# An antibody Fv against a CsbD-like protein from Kushneria

A tryptophan, set in a helix directly after a glutamate and a lysine, is the most distinctive residue of this site on the CsbD-like protein from Kushneria. All the complexes here are predicted, and every effect on binding is computed from those models rather than measured.

Target sequence: MSDNAQRAKWDRIAGQLKEKWGIVANDLSAYEKGEMQRIAGMLREQKGMSREESEREAESIMRNS

Starting Fv: VH: EVQLVQSGAEVKKPGESLKISCKGSGYTFTRSAIGWVRQMPGKGLEWMGMIFPAFSVSYYSEKFKVQVTISADKSISTAYLQWSSLKASDTAMYYCARVNLALGSALDYWGQGTLVTVSS VL: DIVMTQTPLSLSVTPGQPASISCRSSQSLLDSYGYNDLHWYLQKPGQSPQLLIYEASNRFSGVPDRFSGSGSGTDFTLKISRVEAEDVGVYYCMQSLVPTYTFGQGTKVEIK

Co-folded model of the target and the binder:
């Protein structure tokens, strides 16, 4: 899945959490961290990245949405 | 493989309490919500409510919000549906399902169902 | 609550023939991101429901391409291009636009 596709997916999830679930900023931050961890795991499995590399790249994907 | 495994069938009397469970595996439990769906004998599907374990936030359909409690235990990846006092009209099949926000909150995986029979 | 109305409530189909099921909502299901929050499920006899189509037109993983969904706003259609014996069961539409999700009444599909 491309970086743009990951950002779009995150934006849709975040929108539903805010609009449908009423999730406040602090709680949304915890969920965002979990999503970064999922993307990082995918990067390690699919691209052979180290833990540190995958976490930095996942954070970059999420931040540049 | 994503799986939702529910607790076994129950035969109860009116006025008794009951707590049924739904254990998720094959995915990160806290990243999705779990919804509960009732199907009365010979009838269609009814939405009861849902919980998002990561946030400990629950929503109930108005019909069910006084009658049931939806909860979760993240440490064992399990959601619960609970009655404090069952009625004969609670006789139904109860499904849990994963609410997938990436799919517009579609219910992408379902448990096998728990048959609850309430009779005097 | 958003009311979901399915038609017909029952279909008897000759094997190999197409089937079409309509779902109408009491208000638009188009969300703020431009997606229709409408999903289709099949419950085969004696089984749990399974997701077929999400967001009106996207086939879920493993769903045969003879299943297709279309529509927008308040009017949605599920089509099966050629009905097979394994397609028998009850089909439900569901909206997820607002937190009290609602299902249609179901459409029973059987083979003549």
């Amino acid at each position: 899945m491309s970086d743009n596709a990951q950002r779009a997916k995150w934006d849709r999830i975040a929108g539903q959490l805010k609009e449908k679930w009423g999730i406040v900023a602090n709680d949304l931050s915890a969920y965002e961290k979990g999503e970064m961890q999922r993307i990082a795991g995918m990067l390690r499995e699919q691209k052979g990245m180290s833990r540190e590399e995958s976490e930095r790249e996942a954070e970059s994907i999420m931040r540049n949405s | 493989e994503v799986q939702l495994v529910q607790s076994g069938a129950e035969v109860k009397k009116p006025g008794e309490s009951l707590k049924i469970s739904c254990k998720g595996s094959g995915y990160t439990f806290t990243r999705s919500a779990i919804g509960w769906v009732r199907q009365m004998p010979g009838k269609g599907l009814e939405w009861m409510g849902m919980i998002f374990p990561a946030f400990s936030v629950s929503y109930y359909s108005e019909k069910f919000k006084v009658q049931v409690t939806i909860s979760a235990d993240k440490s064992i990846s399990t959601a619960y549906l609970q009655w404090s006092s069952l009625k004969a009209s609670d006789t139904a099949m109860y499904y849990c399902a994963r609410v997938n926000l990436a799919l517009g909150s579609a219910l992408d995986y379902w448990g096998q169902g728990t048959l609850v029979t309430v009779s005097s | 609550d958003i009311v979901m109305t399915q038609t017909p409530l029952s279909l008897s189909v000759t094997p190999g023939q197409p089937a079409s099921i309509s779902c109408r909502s009491s208000q638009s299901l188009l969300d703020s991101y431009g997606y229709n929050d409408l999903h289709w499920y099949l419950q085969k006899p004696g089984q749990s429901p399974q997701l077929l189509i999400y967001e009106a037109s996207n086939r879920f993983s493993g769903v045969p391409d003879r299943f297709s969904g279309s529509g927008s706003g308040t009017d949605f259609t599920l089509k099966i291009s050629r009905v097979e014996a394994e397609d028998v069961g009850v089909y439900y539409c569901m909206q997820s636009l607002v937190p009290t999700y609602t299902f249609g009444q179901g459409t029973k599909v059987e083979i003549k």

Numbering runs sequentially along each chain, not by an antibody scheme. Binder residues are marked heavy-chain or light-chain, and unmarked residues belong to the target. Each mutant is built on the current lead and compared with it.

## The CDR-H3 loop and its neighbours

The first mutant is heavy-chain Tyr59→His + heavy-chain Gly104→Arg. The starting Fv cannot be placed reliably on the target, so neither old residue has assignable contacts. The pair is predicted to be deleterious. Its placement is also uncertain, leaving no structural explanation, and the starting Fv remains the current lead.

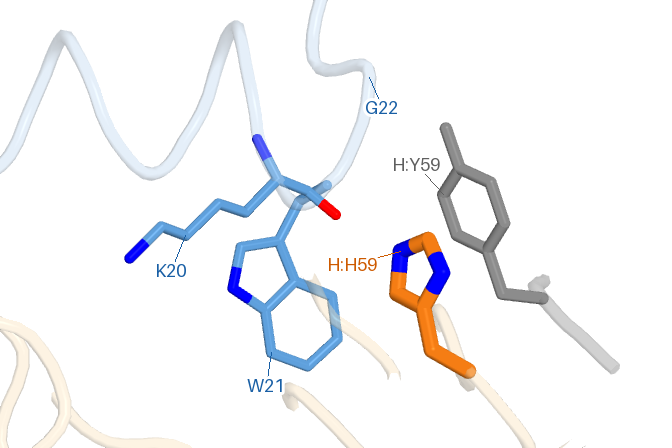
Heavy-chain Tyr59→His near Lys20, Trp21 and Gly22, with the old side chain gray, the new one orange and target residues blue. Here and below, any dashes link polar atoms that lie close in one sampled model; the discussion ignores those that don't recur across predictions.

Heavy-chain Ala102→Gln + light-chain Val98→Glu also starts without defined contacts. It is predicted to be beneficial and becomes the current lead. A binding mode emerges: heavy-chain Gln102 lies against Ile13 and hydrogen-bonds to Glu35, while light-chain Glu98 grazes Lys20. Glutamine's reach and polar tip plausibly help anchor the loop, though either mutation could contribute.

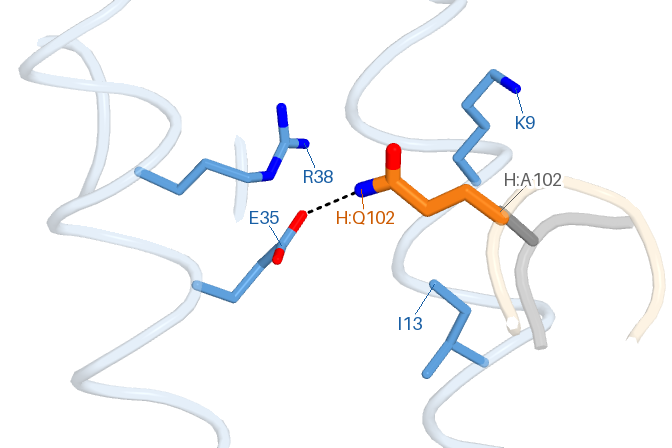
Heavy-chain Ala102→Gln with target Lys9, Ile13, Glu35 and Arg38.

In heavy-chain Leu101→Phe + light-chain Tyr35→Ile, the outgoing leucine touches Ile13, Trp21 and Tyr31, and the tyrosine rests against Arg12. The predicted effect is deleterious, and the mutant is dropped. It has no dependable placement; perhaps the ring crowds the hydrophobic patch, or isoleucine supports the arginine poorly.

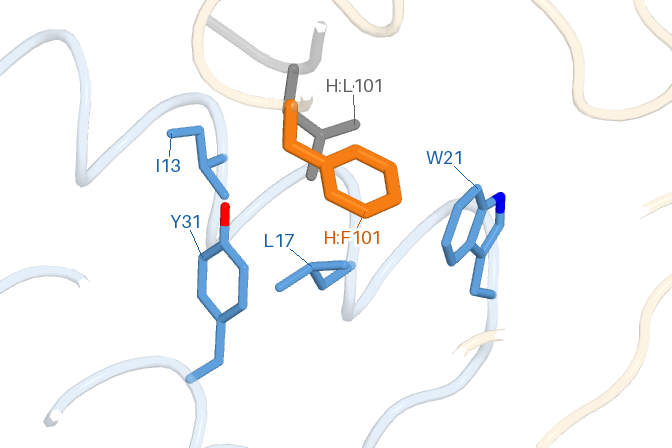
Heavy-chain Leu101→Phe among target Ile13, Leu17, Trp21 and Tyr31.

## Around Glu35, Arg38 and Trp21

Next comes heavy-chain Arg31→Leu + light-chain Ser96→Asp. The arginine makes a backbone hydrogen bond to Tyr31, touches Gly34 and forms a salt bridge with Glu35, but also lies against the like-charged Arg38. The serine has a backbone hydrogen bond to Lys20. This pair is predicted to be beneficial and is carried forward.

Both positions keep their backbone bonds, although light-chain Leu97 loses its own to Lys20. Heavy-chain Leu31 now fits against Tyr31, Gly34, Glu35 and Arg38. Relief from repulsion may outweigh the lost salt bridge, and an acid near Lys20 may help too.

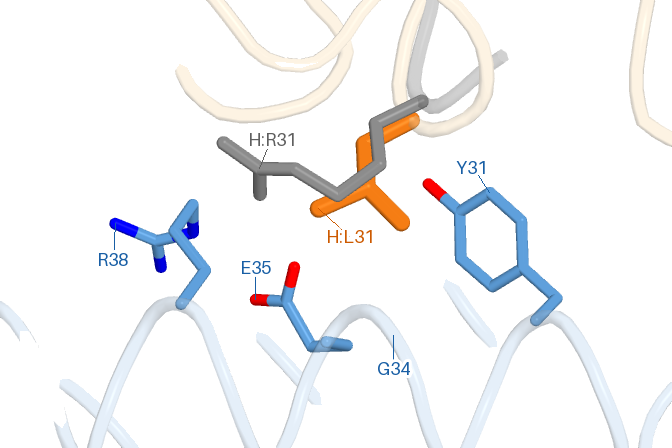
Heavy-chain Arg31→Leu beside target Tyr31, Gly34, Glu35 and Arg38.

Heavy-chain Leu101→Asn + light-chain Tyr101→Leu replaces residues that touch Ile13 and Trp21, respectively. It is predicted to be strongly deleterious and is discarded. The asparagine still meets Ile13, but the new leucine only skims Trp21, and heavy-chain Leu31 loses its backbone bond and its contact with Glu35 and Arg38. A polar amide probably suits the greasy surface of Ile13 poorly, though its effect is not isolated.

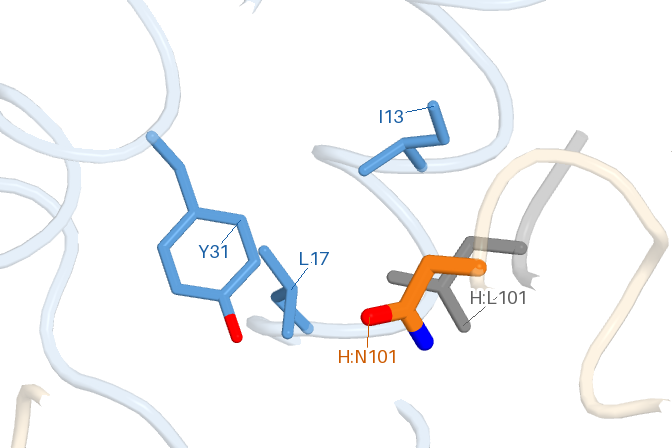
Heavy-chain Leu101→Asn with target Ile13, Leu17 and Tyr31.

Heavy-chain Tyr59→Trp + light-chain Tyr33→Glu exchanges two tyrosines. The first lies against Trp21 and hydrogen-bonds to its backbone; the second leans on Arg12. The prediction is strongly deleterious, so the current lead stands. The mutant cannot be positioned reliably, and loss of the hydrogen-bonding hydroxyl or of the ring beside Arg12 is only a possible explanation.

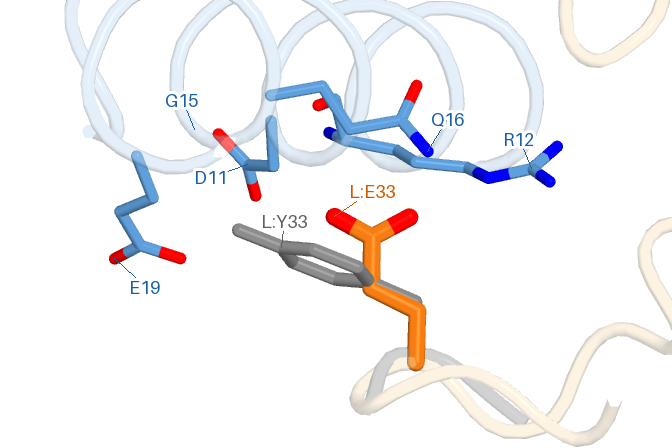
Light-chain Tyr33→Glu, laid onto the earlier design's pose, near target Asp11, Arg12, Gly15, Gln16 and Glu19.

In heavy-chain Leu31→Arg + heavy-chain Gln102→Ser, the outgoing leucine covers the patch from Tyr31 to Arg38. The glutamine touches Ile13, hydrogen-bonds to Glu35 and makes a backbone bond to Lys9. This mutant is predicted to be deleterious and is set aside. Arginine regains the Glu35 salt bridge along with its proximity to Arg38, serine scarcely reaches Lys9 or Ile13, and heavy-chain Phe55 leaves Leu17. The restored bridge apparently cannot offset the repulsion and lost contacts.

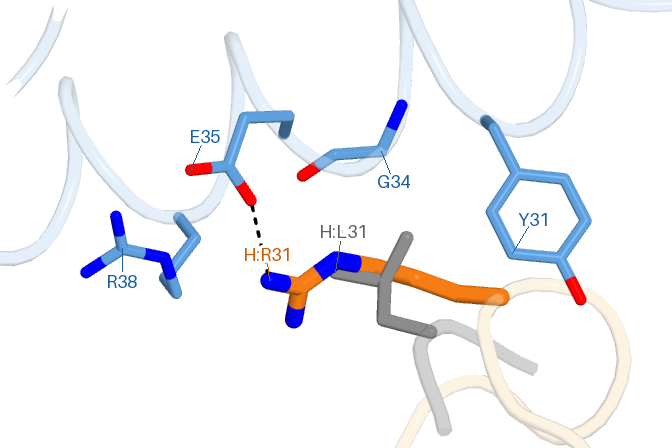
Heavy-chain Leu31→Arg facing target Tyr31, Gly34, Glu35 and Arg38.

Heavy-chain Leu101→Phe + light-chain Leu97→Trp enlarges one leucine that sits on Ile13 and another that brushes Lys20. The computed effect is deleterious, and both leucines stay. Phenylalanine reaches Trp21 as well as Ile13, while the new tryptophan remains marginal at Lys20. These contacts do not explain the decline, although both mutants carrying this phenylalanine fare worse.

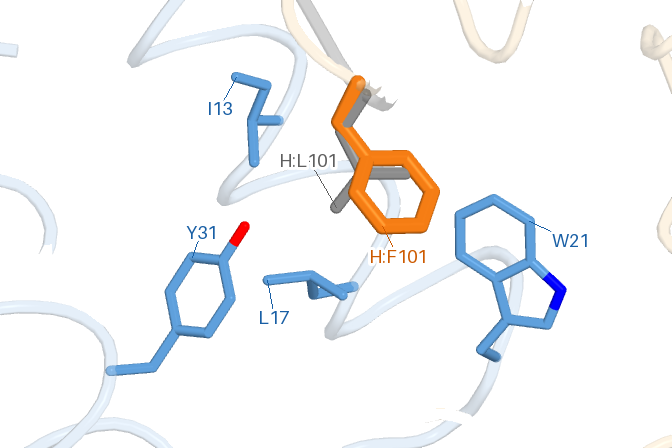
Heavy-chain Leu101→Phe alongside target Ile13, Leu17, Trp21 and Tyr31.

## From Arg12 to Lys20 and Trp21

Heavy-chain Tyr59→Phe + light-chain Glu55→Thr alters the tyrosine bonded to the Trp21 backbone and a glutamate salt-bridged to Arg12. Predicted to be strongly deleterious, it is not kept. Phenylalanine contacts Trp21 and Ile23 without the hydrogen bond, and threonine finds no lasting partner. Heavy-chain Leu101 gains Leu17, but heavy-chain Leu31 loses its backbone bond and its hold on Glu35 and Arg38. Extra hydrophobic contact seems a poor substitute for the polar links.

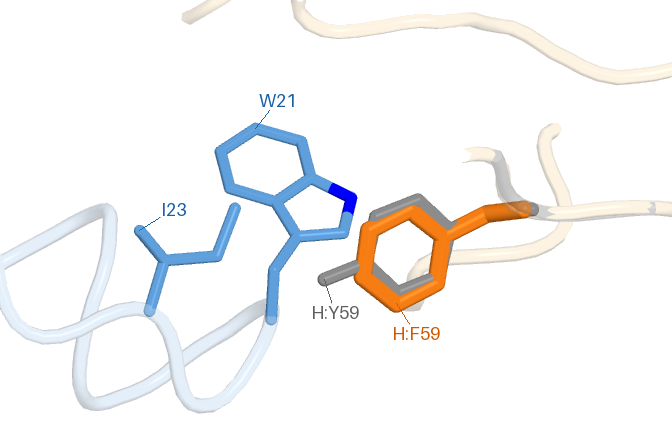
Heavy-chain Tyr59→Phe by target Trp21 and Ile23, with the old binder laid onto the new pose.

Light-chain Tyr35→Phe + light-chain Leu97→Pro changes a ring against Arg12 and a leucine at the fringe of Lys20. The pair is predicted to be strongly deleterious and is dropped. Local contacts look much the same. Elsewhere, heavy-chain Leu101 gains Leu17 and Tyr31 and heavy-chain Ser105 bonds to Gln16, while heavy-chain Gln102 loses its Lys9 bond and light-chain Pro99 leaves Lys20. The new proline may reshape CDR-L3, or the missing hydroxyl may matter.

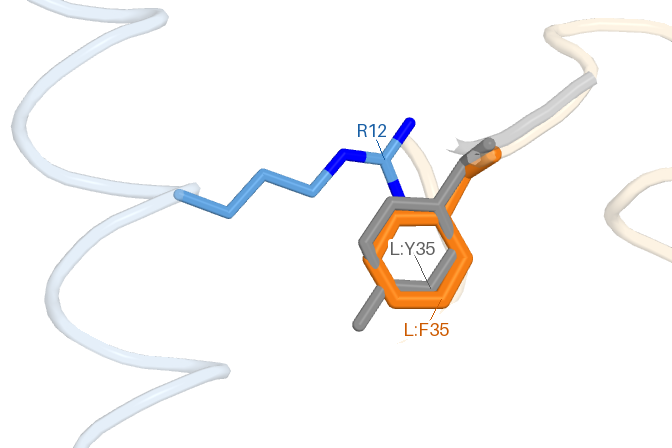
Light-chain Tyr35→Phe next to target Arg12.

With heavy-chain Leu31→Val + light-chain Tyr35→Asp, the residues replaced are the leucine spanning Tyr31, Gly34, Glu35 and Arg38 and that same ring on Arg12. The outcome is predicted to be deleterious, leaving the current lead unchanged. Valine retains Tyr31 and Gly34 but seems too short for the rest, and heavy-chain Leu101 picks up Leu17. The aspartate forms a salt bridge with Arg12 as light-chain Asp37 loses its own, so the arginine merely changes partners.

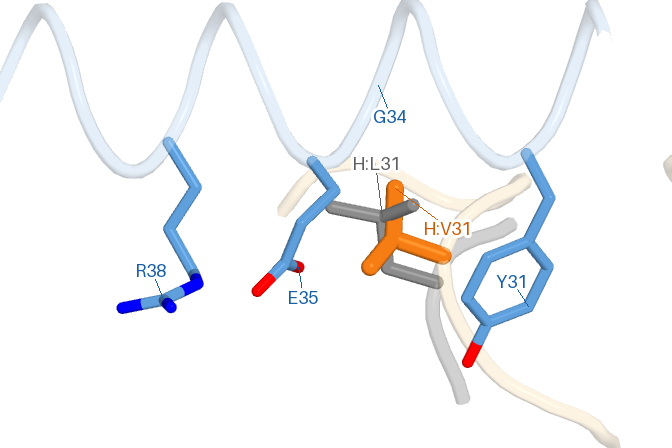
Heavy-chain Leu31→Val with target Tyr31, Gly34, Glu35 and Arg38.

Heavy-chain Phe52→Met + light-chain Tyr101→Ile replaces two rings bordering Trp21, the first of which also touches Leu17. This mutant is predicted to be beneficial and becomes the current lead. Methionine preserves the phenylalanine's contacts, isoleucine makes no persistent contact, and light-chain Asp96 gains a salt bridge with Lys20. Less rigid bulk around Trp21 may let the loops settle, but the credit cannot be divided between the mutations.

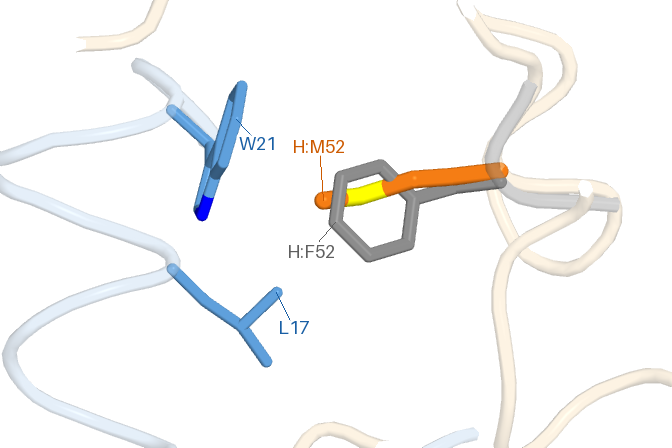
Heavy-chain Phe52→Met beside target Leu17 and Trp21.

## The CDR-L1 and CDR-H1 flanks

Light-chain Tyr33→Arg + light-chain Asp37→Ile changes a ring lying on Arg12 and an acid paired with it. The prediction is strongly deleterious, and neither mutation is retained. Both new residues make only glancing contacts. Hydrogen bonds appear from heavy-chain Leu101 to Gln16 and from light-chain Ser32 to Glu19, but heavy-chain Gln102 loses its Glu35 bond and light-chain Pro99 slips off Lys20. A more positive loop probably accommodates Arg12 poorly.

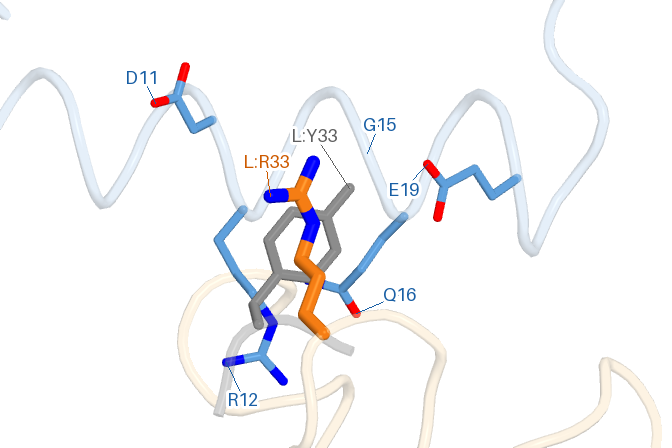
Light-chain Tyr33→Arg near target Asp11, Arg12, Gly15, Gln16 and Glu19.

Light-chain Tyr33→Asp + light-chain Pro99→Asn replaces the same ring, together with a proline nestled against Lys20 and Trp21. It is predicted to be deleterious and is set aside. Aspartate hardly meets Arg12, and asparagine keeps only Trp21. Complementary charge appears not to replace the ring's broad surface, though the lost Lys20 contact could also be responsible.

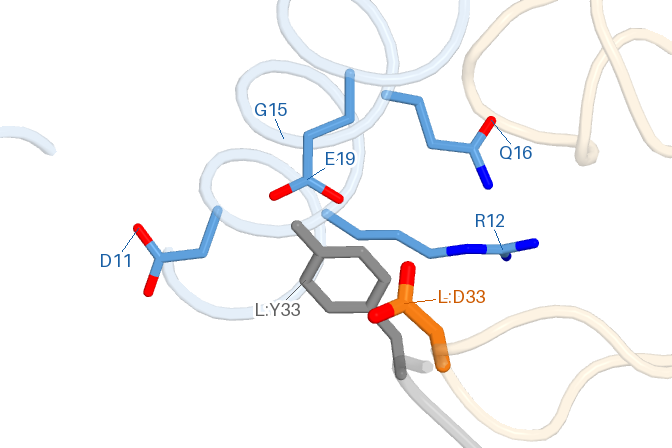
Light-chain Tyr33→Asp with target Asp11, Arg12, Gly15, Gln16 and Glu19.

Heavy-chain Leu31→Phe + heavy-chain Gln102→Ala returns to the leucine on the Tyr31 patch and the glutamine by Lys9 and Ile13, which now hydrogen-bonds to both Glu35 and Arg38. The modelled effect is strongly deleterious, so the current lead holds. Phenylalanine retains only Gly34, and alanine just brushes Lys9 and Ile13. New contacts elsewhere with Gly15, Gln16 and Leu17 apparently cannot compensate for releasing Glu35 and Arg38.

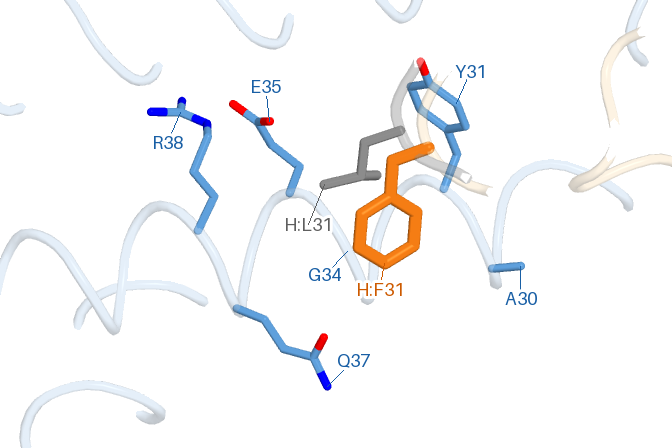
Heavy-chain Leu31→Phe among target Ala30, Tyr31, Gly34, Glu35, Gln37 and Arg38.

In heavy-chain Leu103→Val + light-chain Asp31→Tyr, the outgoing leucine grazes Lys9, while the aspartate forms a salt bridge with Arg12 and a hydrogen bond to Gln16. The pair is predicted to be strongly deleterious and is discarded. No trustworthy binding mode remains. Losing the aspartate's polar links is the likelier cause, although valine could also disturb CDR-H3.

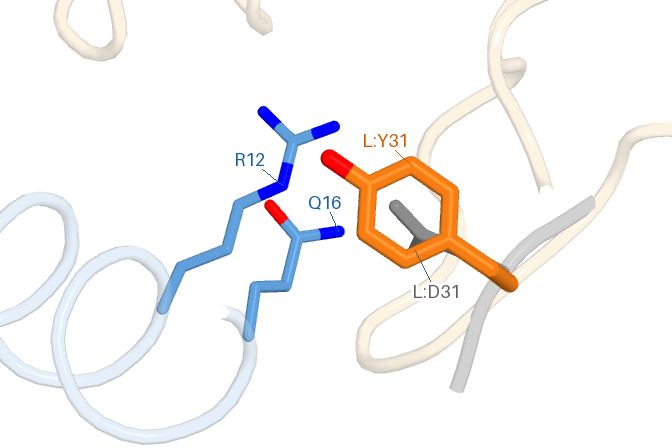
Light-chain Asp31→Tyr, laid onto the earlier design's pose, beside target Arg12 and Gln16.

## The whole interface

The best design carries heavy-chain Arg31→Leu + Phe52→Met + Ala102→Gln and light-chain Ser96→Asp + Val98→Glu + Tyr101→Ile. Together they are predicted to be strongly beneficial relative to the start, with moderate confidence in the modelled interface.

Final Fv: VH: EVQLVQSGAEVKKPGESLKISCKGSGYTFTLSAIGWVRQMPGKGLEWMGMIMPAFSVSYYSEKFKVQVTISADKSISTAYLQWSSLKASDTAMYYCARVNLQLGSALDYWGQGTLVTVSS VL: DIVMTQTPLSLSVTPGQPASISCRSSQSLLDSYGYNDLHWYLQKPGQSPQLLIYEASNRFSGVPDRFSGSGSGTDFTLKISRVEAEDVGVYYCMQDLEPTITFGQGTKVEIK

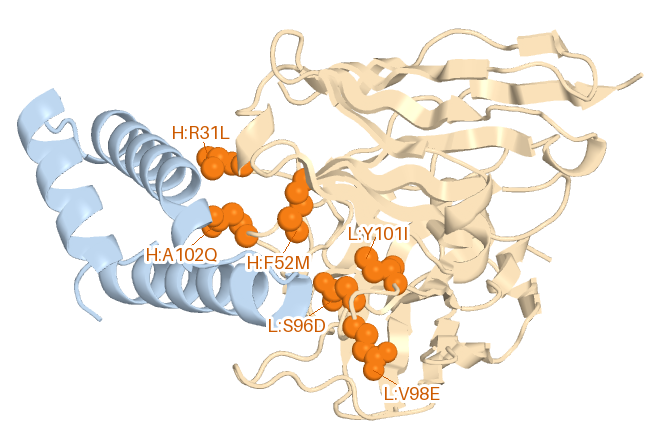
The final complex, with the target pale blue, the binder pale orange and side chains that differ from the start as orange spheres.

The predictions favor a hydrophobic centre with polar anchors on either side, though paired mutations leave each individual preference an inference. Heavy-chain Met50, Met52 and Tyr59 and light-chain Pro99 surround Trp21, with the tyrosine also bonding to its backbone. Heavy-chain Phe55 covers Leu17, Ile23, Asp27, Leu28 and Tyr31, and the aliphatic heavy-chain Leu101 meets Ile13.

At Arg12, the models favor acids at light-chain 31, 37 and 55 and tyrosines at light-chain 33 and 35, while Lys20 pairs with light-chain Asp96. Around Glu35 and Arg38, they favor neutral side chains with enough reach: leucine at heavy-chain 31 and glutamine at heavy-chain 102. They disfavor positive charge beside either target arginine, an aromatic or polar residue at heavy-chain 101, trading the rings at Arg12 for more acids, and giving up polar anchors for extra hydrophobic contact.